Substitutions in an antibody Fv against a Dyadobacter HMA domain-containing protein

Target, the HMA domain-containing protein from Dyadobacter: MVEIFKTNVEKPNQARILINLIQLTFNGYAATFDLEDCDKVLRIKSADCEICAKSVIRVIRQSGFQAEILEDENQTTTLYSTKLSSLFQ

Starting Fv, with heavy (H:) and light (L:) residues numbered sequentially along each chain: VH: EVQLVQSGAEVKKPGESLRISCKGSGYNLLGYKKEWVRQMPGKGLEWMGDINPFLGIITYSPSFQGHVTISADKSISTAYLQWSSLKASDTAMYYCARWLVAADREEKYWGQGTLVTVSS VL: DIVMTQTPLSLPVTPGEPASISCKSSQSLKLPGLDEDDLTWYLQKPGQSPQLLIYWGKNLASGVPDRFSGSGSGTDFTLKISRVEAEDVGVYYCQNGLSAVKTFGQGTKLEIK

Predicted complex (target, then binder):
């Protein structure tokens, strides 16, 4: 499972601290930042469980940054792939 | 355990300066925002502002902007609330607070409060 | 700033009976892109610091009895106590968590009549 967030995190050392905090707070989450992206994207991956987006947002906000859900183009791709599979059945 | 310990009660005269403190201890891996809340005698809670010690960003309620100063010393996990010139209307209980997010729940920690009395 | 309006301001209750407190915000408290409201409820018992009761509009804080519940969305929120007990006396506050300025409601004093 993957959730993607827009943030205002600017510095790599800030991102490292937040990655560590997220991974300590949420067992089984893997966090990465793309600070080259204009949206300063946070990506959360979890192999076995759903991602609690509101709790991730709380951690980021209560650390002094902003976060919101970024629309996931993968959901559109998944829907398209499912529809294509149905056509070949 | 997370604790917020505030400085002791203060009795002051109008025009005097004052700085009160809120020290966090226990879980301090990453400094969350610390908030200040005023409660005047017999009145409700009023959010005054908060500080992000990591970024140094301070947000004030419009009601308190220019009337108090919020600051922090992140090296000792301490937030401050300061007046340059106290008024009798500053008589109140002052609380600090912060969030803690755990894996399956969220918690809000509150200091014990600092009573400030400004006698005219 | 988001204005938070609580009703009633005073709530006398007979022990064992239900209680209901309304909190209305001047703007939606819903997170962008999520069906979650950043509304918090606190109880301040006599002579004590406030304590967290409910976060995200409906989640009970640790140690809060299940006779407490939160509901509502957007701008209209409700705290309910299914059976009031003597230990529930105090002042209840809602708080906006969404905006930069985290305004409180005026408070609702719950007391045993």
């Amino acid at each position: 499972m993957v959730e993607i967030f827009k943030t205002n995190v600017e510095k790599p050392n800030q991102a490292r601290i937040l990655i560590n905090l997220i991974q300590l707070t949420f067992n089984g989450y893997a966090a990465t930042f793309d600070l080259e992206d204009c949206d300063k994207v946070l990506r959360i991956k979890s192999a076995d469980c759903e991602i609690c987006a509101k709790s991730v947002i709380r951690v980021i906000r209560q650390s002094g940054f902003q976060a919101e859900i970024l629309e996931d183009e993968n959901q559109t791709t998944t829907l398209y792939s499912t529809k294509l599979s149905s056509l070949f059945q | 355990e997370v604790q917020l310990v505030q400085s002791g009660a203060e009795v002051k005269k109008p025009g005097e300066s004052l700085r009160i403190s809120c020290k966090g201890s226990g879980y301090n891996l990453l400094g969350y925002k610390k908030e200040w809340v005023r409660q005047m005698p017999g009145k409700g809670l009023e959010w005054m502002g908060d500080i992000n010690p990591f970024l140094g960003i301070i947000t004030y309620s419009p009601s308190f902007q220019g009337h108090v100063t919020i600051s922090a010393d992140k090296s000792i996990s301490t937030a401050y609330l300061q007046w340059s010139s106290l008024k009798a209307s500053d008589t109140a209980m002052y609380y600090c607070a912060r969030w803690l997010v755990a894996a399956d729940r969220e918690e809000k920690y509150w200091g014990q409060g600092t009573l400030v009395t400004v006698s005219s | 700033d988001i204005v938070m309006t609580q009703t009633p301001l005073s709530l006398p209750v007979t022990p064992g009976e239900p209680a209901s407190i309304s909190c209305k915000s001047s703007q939606s408290l819903k997170l962008p892109g999520l069906d979650e409201d950043d509304l918090t409820w606190y109880l301040q018992k006599p002579g004590q610091s406030p304590q967290l009761l409910i976060y995200w509009g409906k989640n009970l804080a640790s140690g809060v009895p299940d006779r407490f519940s939160g509901s509502g969305s957007g701008t209209d929120f409700t705290l309910k106590i299914s059976r009031v007990e003597a230990e529930d006396v105090g002042v209840y506050y809602c708080q906006n968590g969404l905006s930069a300025v985290k305004t409180f409601g005026q408070g609702t004093k719950l007391e045993i009549k």

All structures and binding effects described here were computed, and none was measured.

1. L:Y55H replaced a framework tyrosine that only grazed target R58. The predicted consequence for complex formation was negligible, and the starting design remained the baseline. Histidine kept the marginal contact, while H:N52 picked up packing against target S63. A smaller, more polar ring apparently sufficed here.

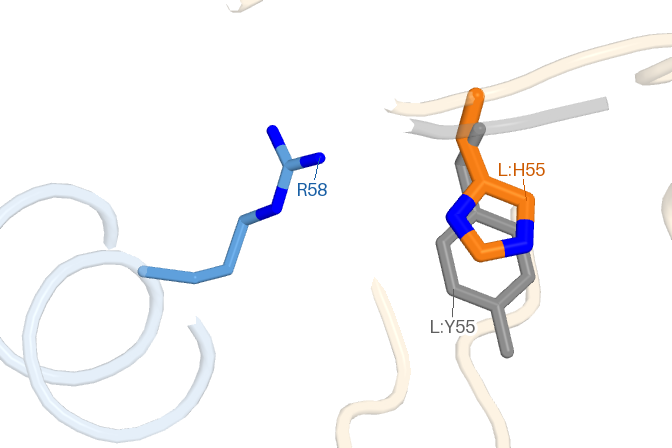
L:Y55H beside target R58, with the old side chain in gray, the new one in orange and the target in blue. In every panel, a dashed line is a polar contact in that particular model; a bond that most other predictions lack is treated as absent in the text.

2. H:A103R changed a CDR-H3 alanine whose backbone hydrogen-bonded to that of target T25. Due to this substitution, the predicted interaction was reinforced, and the mutant became the baseline. In place of the T25 bond, arginine made one to the backbone of target N27, in the loop following that helix. Its length and hydrogen-bond donors probably suited the exposed loop backbone.

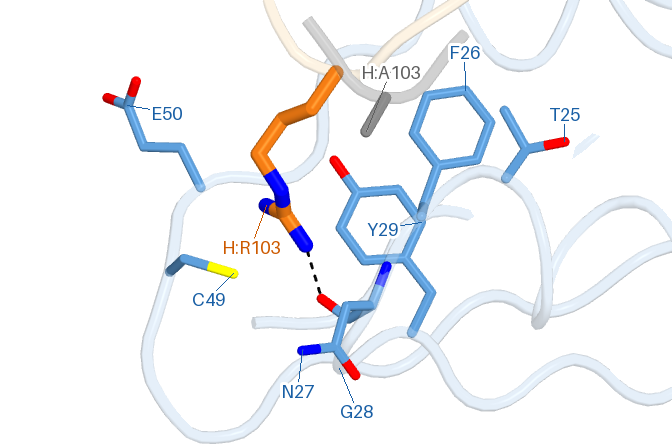
H:A103R with target T25 through Y29, C49 and E50.

3. H:N52D and L:D38S were made together. In CDR-H2, H:N52 had packed against target S63 and hydrogen-bonded to its backbone; in CDR-L1, L:D38 had formed a salt bridge with target R58. Our model suggested that the pair severely hindered recognition, and it was dropped. The mutant could not be placed reliably on the target. Serine removed a charge partner for R58, and aspartate lacked asparagine's side-chain donor, so either could have been responsible.

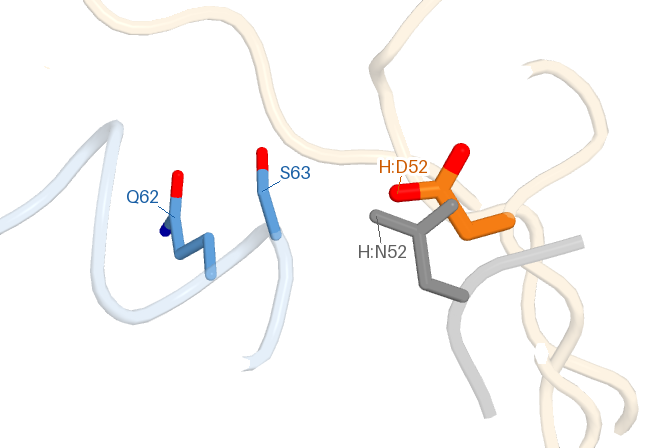
H:N52D with target Q62 and S63.

4. H:I57M altered a CDR-H2 residue resting against target loop residues G64 and F65. The mutant was predicted to bind about as well as the baseline, which was retained. Methionine covered the same two residues, suggesting that a branched or a flexible hydrophobic side chain could serve.

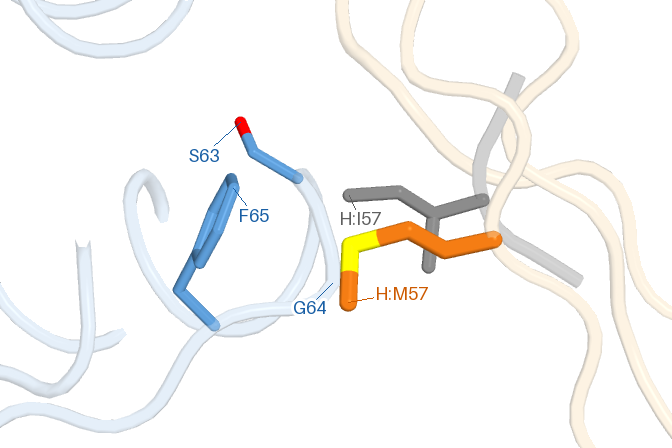
H:I57M with target S63, G64 and F65.

5. H:Y32V was combined with L:N59K. The CDR-H1 tyrosine had packed against target L21, and the CDR-L2 asparagine had lightly touched target K54. Swapped into the baseline, the pair impaired predicted binding and was discarded. Neither new residue held a steady target contact. Valine was probably too short to reach L21, and lysine may have been repelled by K54, but the two effects were not separated.

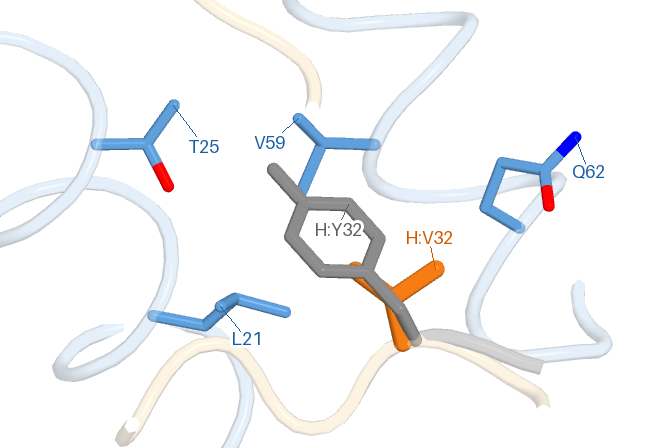
H:Y32V with target L21, T25, V59 and Q62.

6. H:W99H replaced a CDR-H3 tryptophan lying against R58 and Q62 on a target helix. The computed effect on complex formation was minimal, so the baseline stood. Histidine maintained both contacts, implying that the full bulk of tryptophan was unnecessary against these long polar side chains.

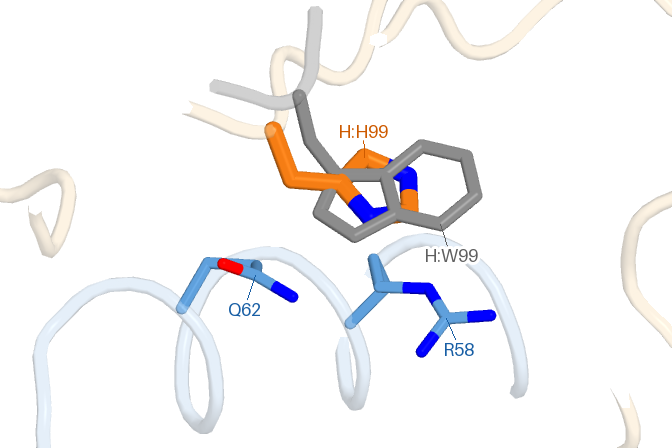
H:W99H with target R58 and Q62.

7. H:A102D put a negative charge on a CDR-H3 position that just brushed target F26. The predicted interaction was undermined, and alanine was kept. Aspartate made only faint contact with target F26 and S55, and H:G31 lost its backbone hydrogen bond to target S63. A carboxylate with no charge partner near a hydrophobic residue may have been costly and shifted the fit.

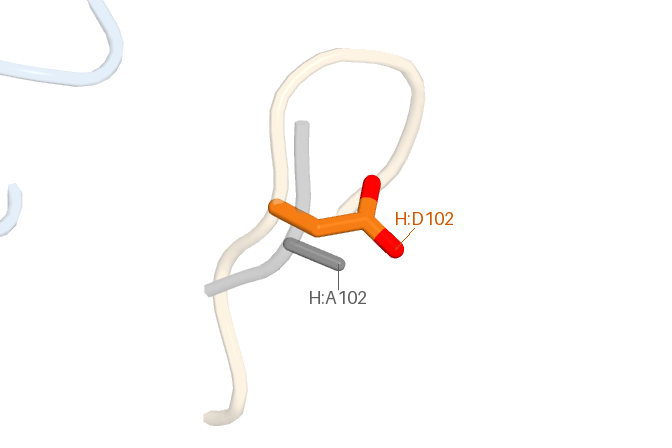
H:A102D, with no target residue near enough to be drawn.

8. H:W99Q removed the ring that packed against target R58 and Q62. Our model suggested that recognition was essentially unaffected, and the baseline was unchanged. Glutamine retained only Q62. Elsewhere, H:L55 gained a backbone hydrogen bond to target Q14 and packing with L18, and H:V101 reached Q62, while L:L31 lost target I57 and L:L34 lost I69. These shifts may have offset one another; as with histidine, tryptophan appeared dispensable.

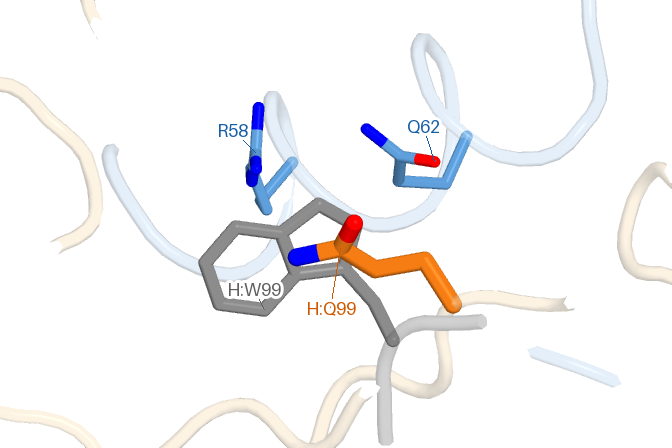
H:W99Q with target R58 and Q62.

9. H:A102L enlarged the alanine at the fringe of target F26. The mutant was predicted to bind no differently, and it was not adopted. Leucine merely skimmed target T25 and F26. Together with the aspartate result, this suggested a peripheral position that tolerated nonpolar bulk better than negative charge.

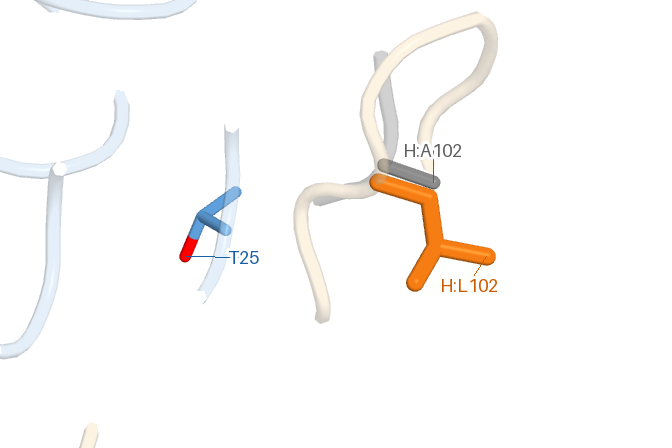
H:A102L beside target T25.

10. H:N52Q and L:N59D replaced two asparagines, the first packed against and hydrogen-bonded to target S63, the second barely in reach of target K54. Introduced into the baseline, they boosted predicted binding, and both were carried forward. L:D59 formed a salt bridge with K54, although L:K58 now also sat near that like charge. H:Q52 packed against S63 without the hydrogen bond, and H:L55 lost its S63 contact. The salt bridge was a plausible source of the gain, consistent with the loss in mutant 5, which had lysine there, but neither substitution was tested alone.

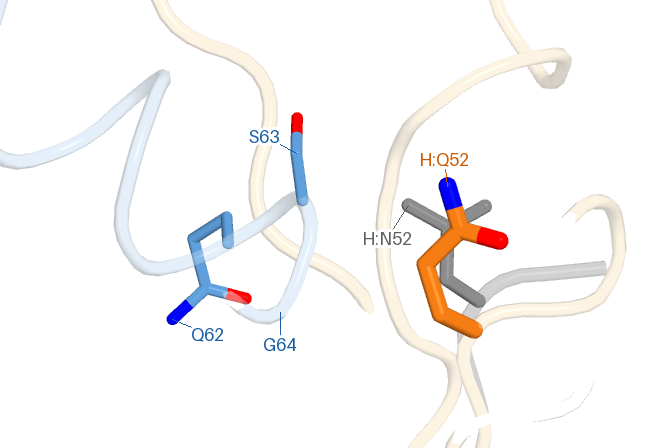
H:N52Q with target Q62, S63 and G64.

11. L:L31F was paired with L:L98Q. In CDR-L1, L:L31 had packed against target K54 and I57; in CDR-L3, L:L98 had made a backbone hydrogen bond with target R61. The predicted consequence for complex formation was a large loss, and both leucines stayed. Phenylalanine contacted target I57, R61 and A67 but no longer K54, glutamine preserved the R61 bond, and L:L34 gained contact with I57. These contacts did not explain a drop of this size or show which substitution caused it.

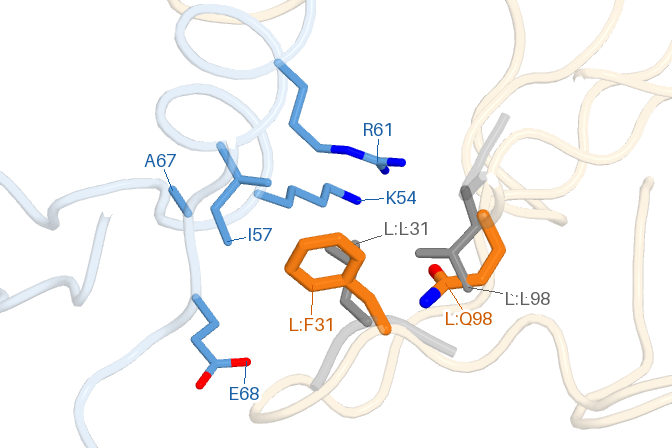
L:L31F and L:L98Q with target K54, I57, R61, A67 and E68.

12. L:L34V shortened a CDR-L1 leucine that spanned target A53, in a helix, and I69, in a strand. Owing to this substitution, the modelled interaction was weakened, and the mutant was set aside. Valine touched I69 alone, and new packing of H:L30 against target L21 and L24 did not compensate. Leucine's reach was probably needed to cover both sides of this hydrophobic patch.

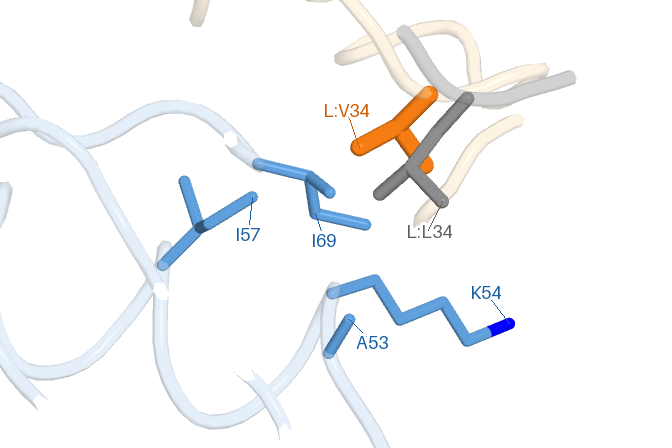
L:L34V with target A53, K54, I57 and I69.

13. L:Y55I placed a branched aliphatic residue at the framework position bordering target R58. Our model suggested that it hindered recognition, so tyrosine was retained. The slight R58 contact persisted, leaving no explanation at the interface. Since histidine had been tolerated, a flat ring may have supported the neighboring binder loops better than isoleucine did.

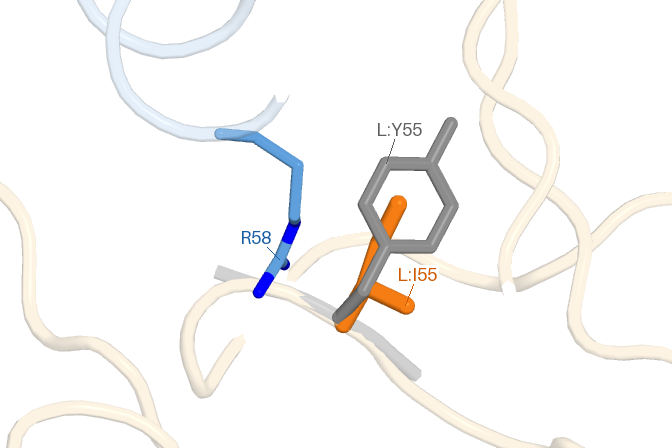
L:Y55I beside target R58.

14. H:V101N and L:L34G changed two hydrophobic contacts. The CDR-H3 valine had nestled among target T25, F26, R58 and V59, and the leucine had covered target A53 and I69. The mutant was predicted to bind far worse and was rejected. No dependable bound arrangement emerged. Asparagine brought a polar group to a largely nonpolar site, and glycine removed a side chain that had already resisted shortening. Both probably hurt, though their shares were unknown.

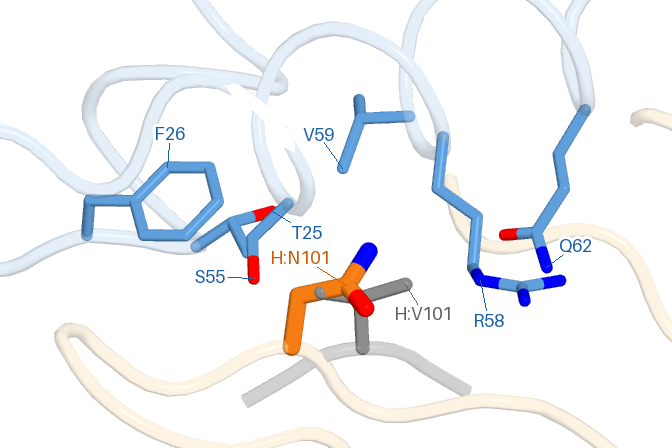
H:V101N with target T25, F26, S55, R58, V59 and Q62.

15. H:L55F replaced a CDR-H2 leucine that packed against target Q14 and F65. In the baseline, this substitution improved predicted binding, and the mutant became the new baseline. Phenylalanine kept both contacts and added target I17, probably filling the space between helix and loop more completely. Across the interface, L:L98 lost its backbone hydrogen bond to target R61, while L:K102 no longer lay close to that arginine, which may have eased repulsion.

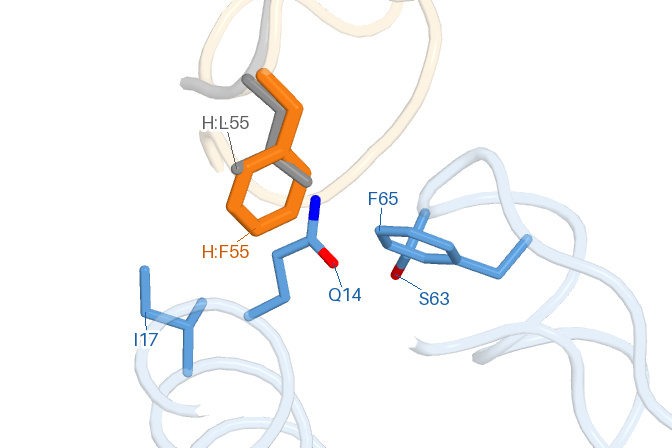
H:L55F with target Q14, I17, S63 and F65.

16. H:Y32F removed the hydroxyl from a tyrosine then packed against target L21 and Q62. Computed complex formation was about the same, and the baseline was kept. Phenylalanine held both contacts and also reached target V59. Given that valine had lost contact here, the ring appeared to matter more than the hydroxyl.

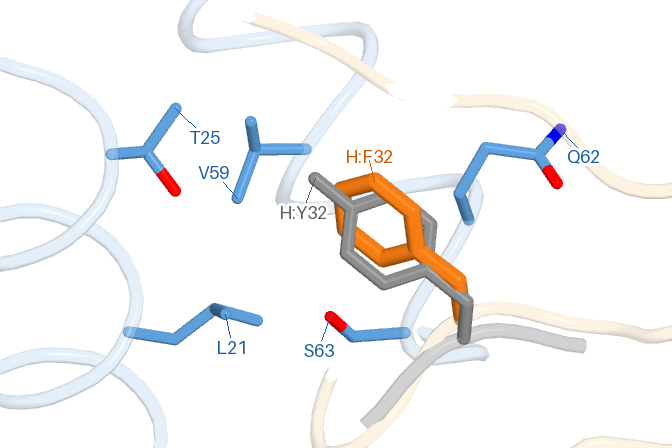
H:Y32F with target L21, T25, V59, Q62 and S63.

17. L:E36D shortened a CDR-L1 glutamate that packed against target K54 and formed a salt bridge with it. The predicted interaction was undisturbed, and glutamate stayed. Aspartate preserved both the packing and the bridge, and L:L34 gained contact with K54. The flexible lysine could apparently accommodate either length of acid.

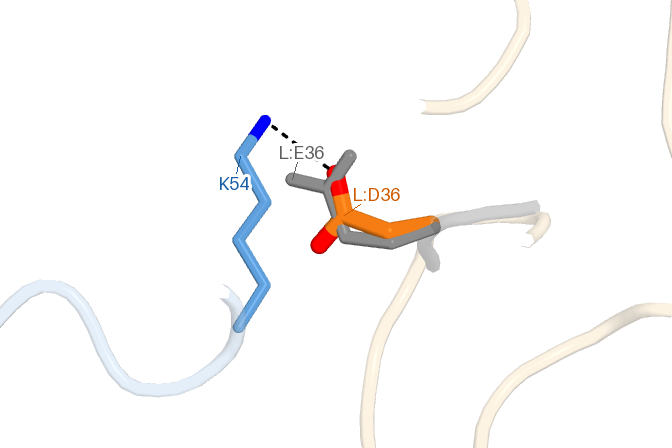
L:E36D beside target K54.

The best design overall was mutant 15, carrying H:N52Q, H:L55F, H:A103R and L:N59D. It was predicted to bind far better than the start, with a confidently modelled interface.

Final Fv: VH: EVQLVQSGAEVKKPGESLRISCKGSGYNLLGYKKEWVRQMPGKGLEWMGDIQPFFGIITYSPSFQGHVTISADKSISTAYLQWSSLKASDTAMYYCARWLVARDREEKYWGQGTLVTVSS VL: DIVMTQTPLSLPVTPGEPASISCKSSQSLKLPGLDEDDLTWYLQKPGQSPQLLIYWGKDLASGVPDRFSGSGSGTDFTLKISRVEAEDVGVYYCQNGLSAVKTFGQGTKLEIK

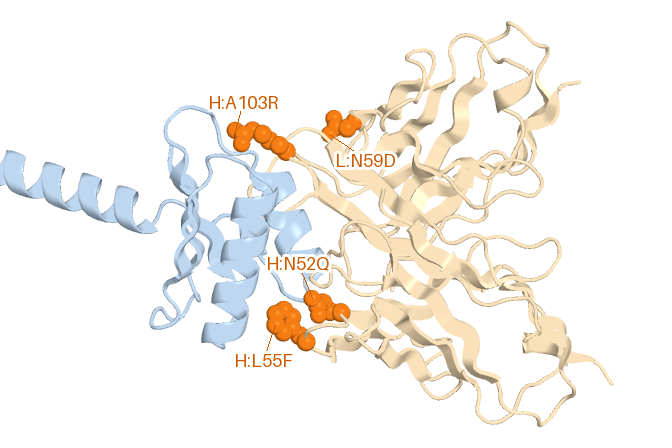
The final complex, with the target in pale blue, the binder in pale orange and side chains differing from the start as orange spheres.

The predictions favored a binder that met the target's basic helix face with acids: L:E36 (or aspartate) and L:D59 at K54, and L:D38 and H:E106 at R58, with L:W56 packed against both. They also favored well-fitted hydrophobic side chains: phenylalanine at H:55 against target Q14, I17 and F65, an aromatic ring at H:32 against L21, valine at H:101 among T25, F26, R58 and V59, and leucine at L:34 across A53 and I69. Arginine at H:103 supplied a donor for the target N27 backbone, and glutamine at H:52 packed against S63. H:99 accepted smaller polar residues, and H:57 accepted methionine.

The predictions disfavored shortening L:34, an acid at H:102 and isoleucine at L:55. The combinations H:N52D with L:D38S, H:Y32V with L:N59K, L:L31F with L:L98Q, and H:V101N with L:L34G were also disfavored, although blame within each pair remained unresolved.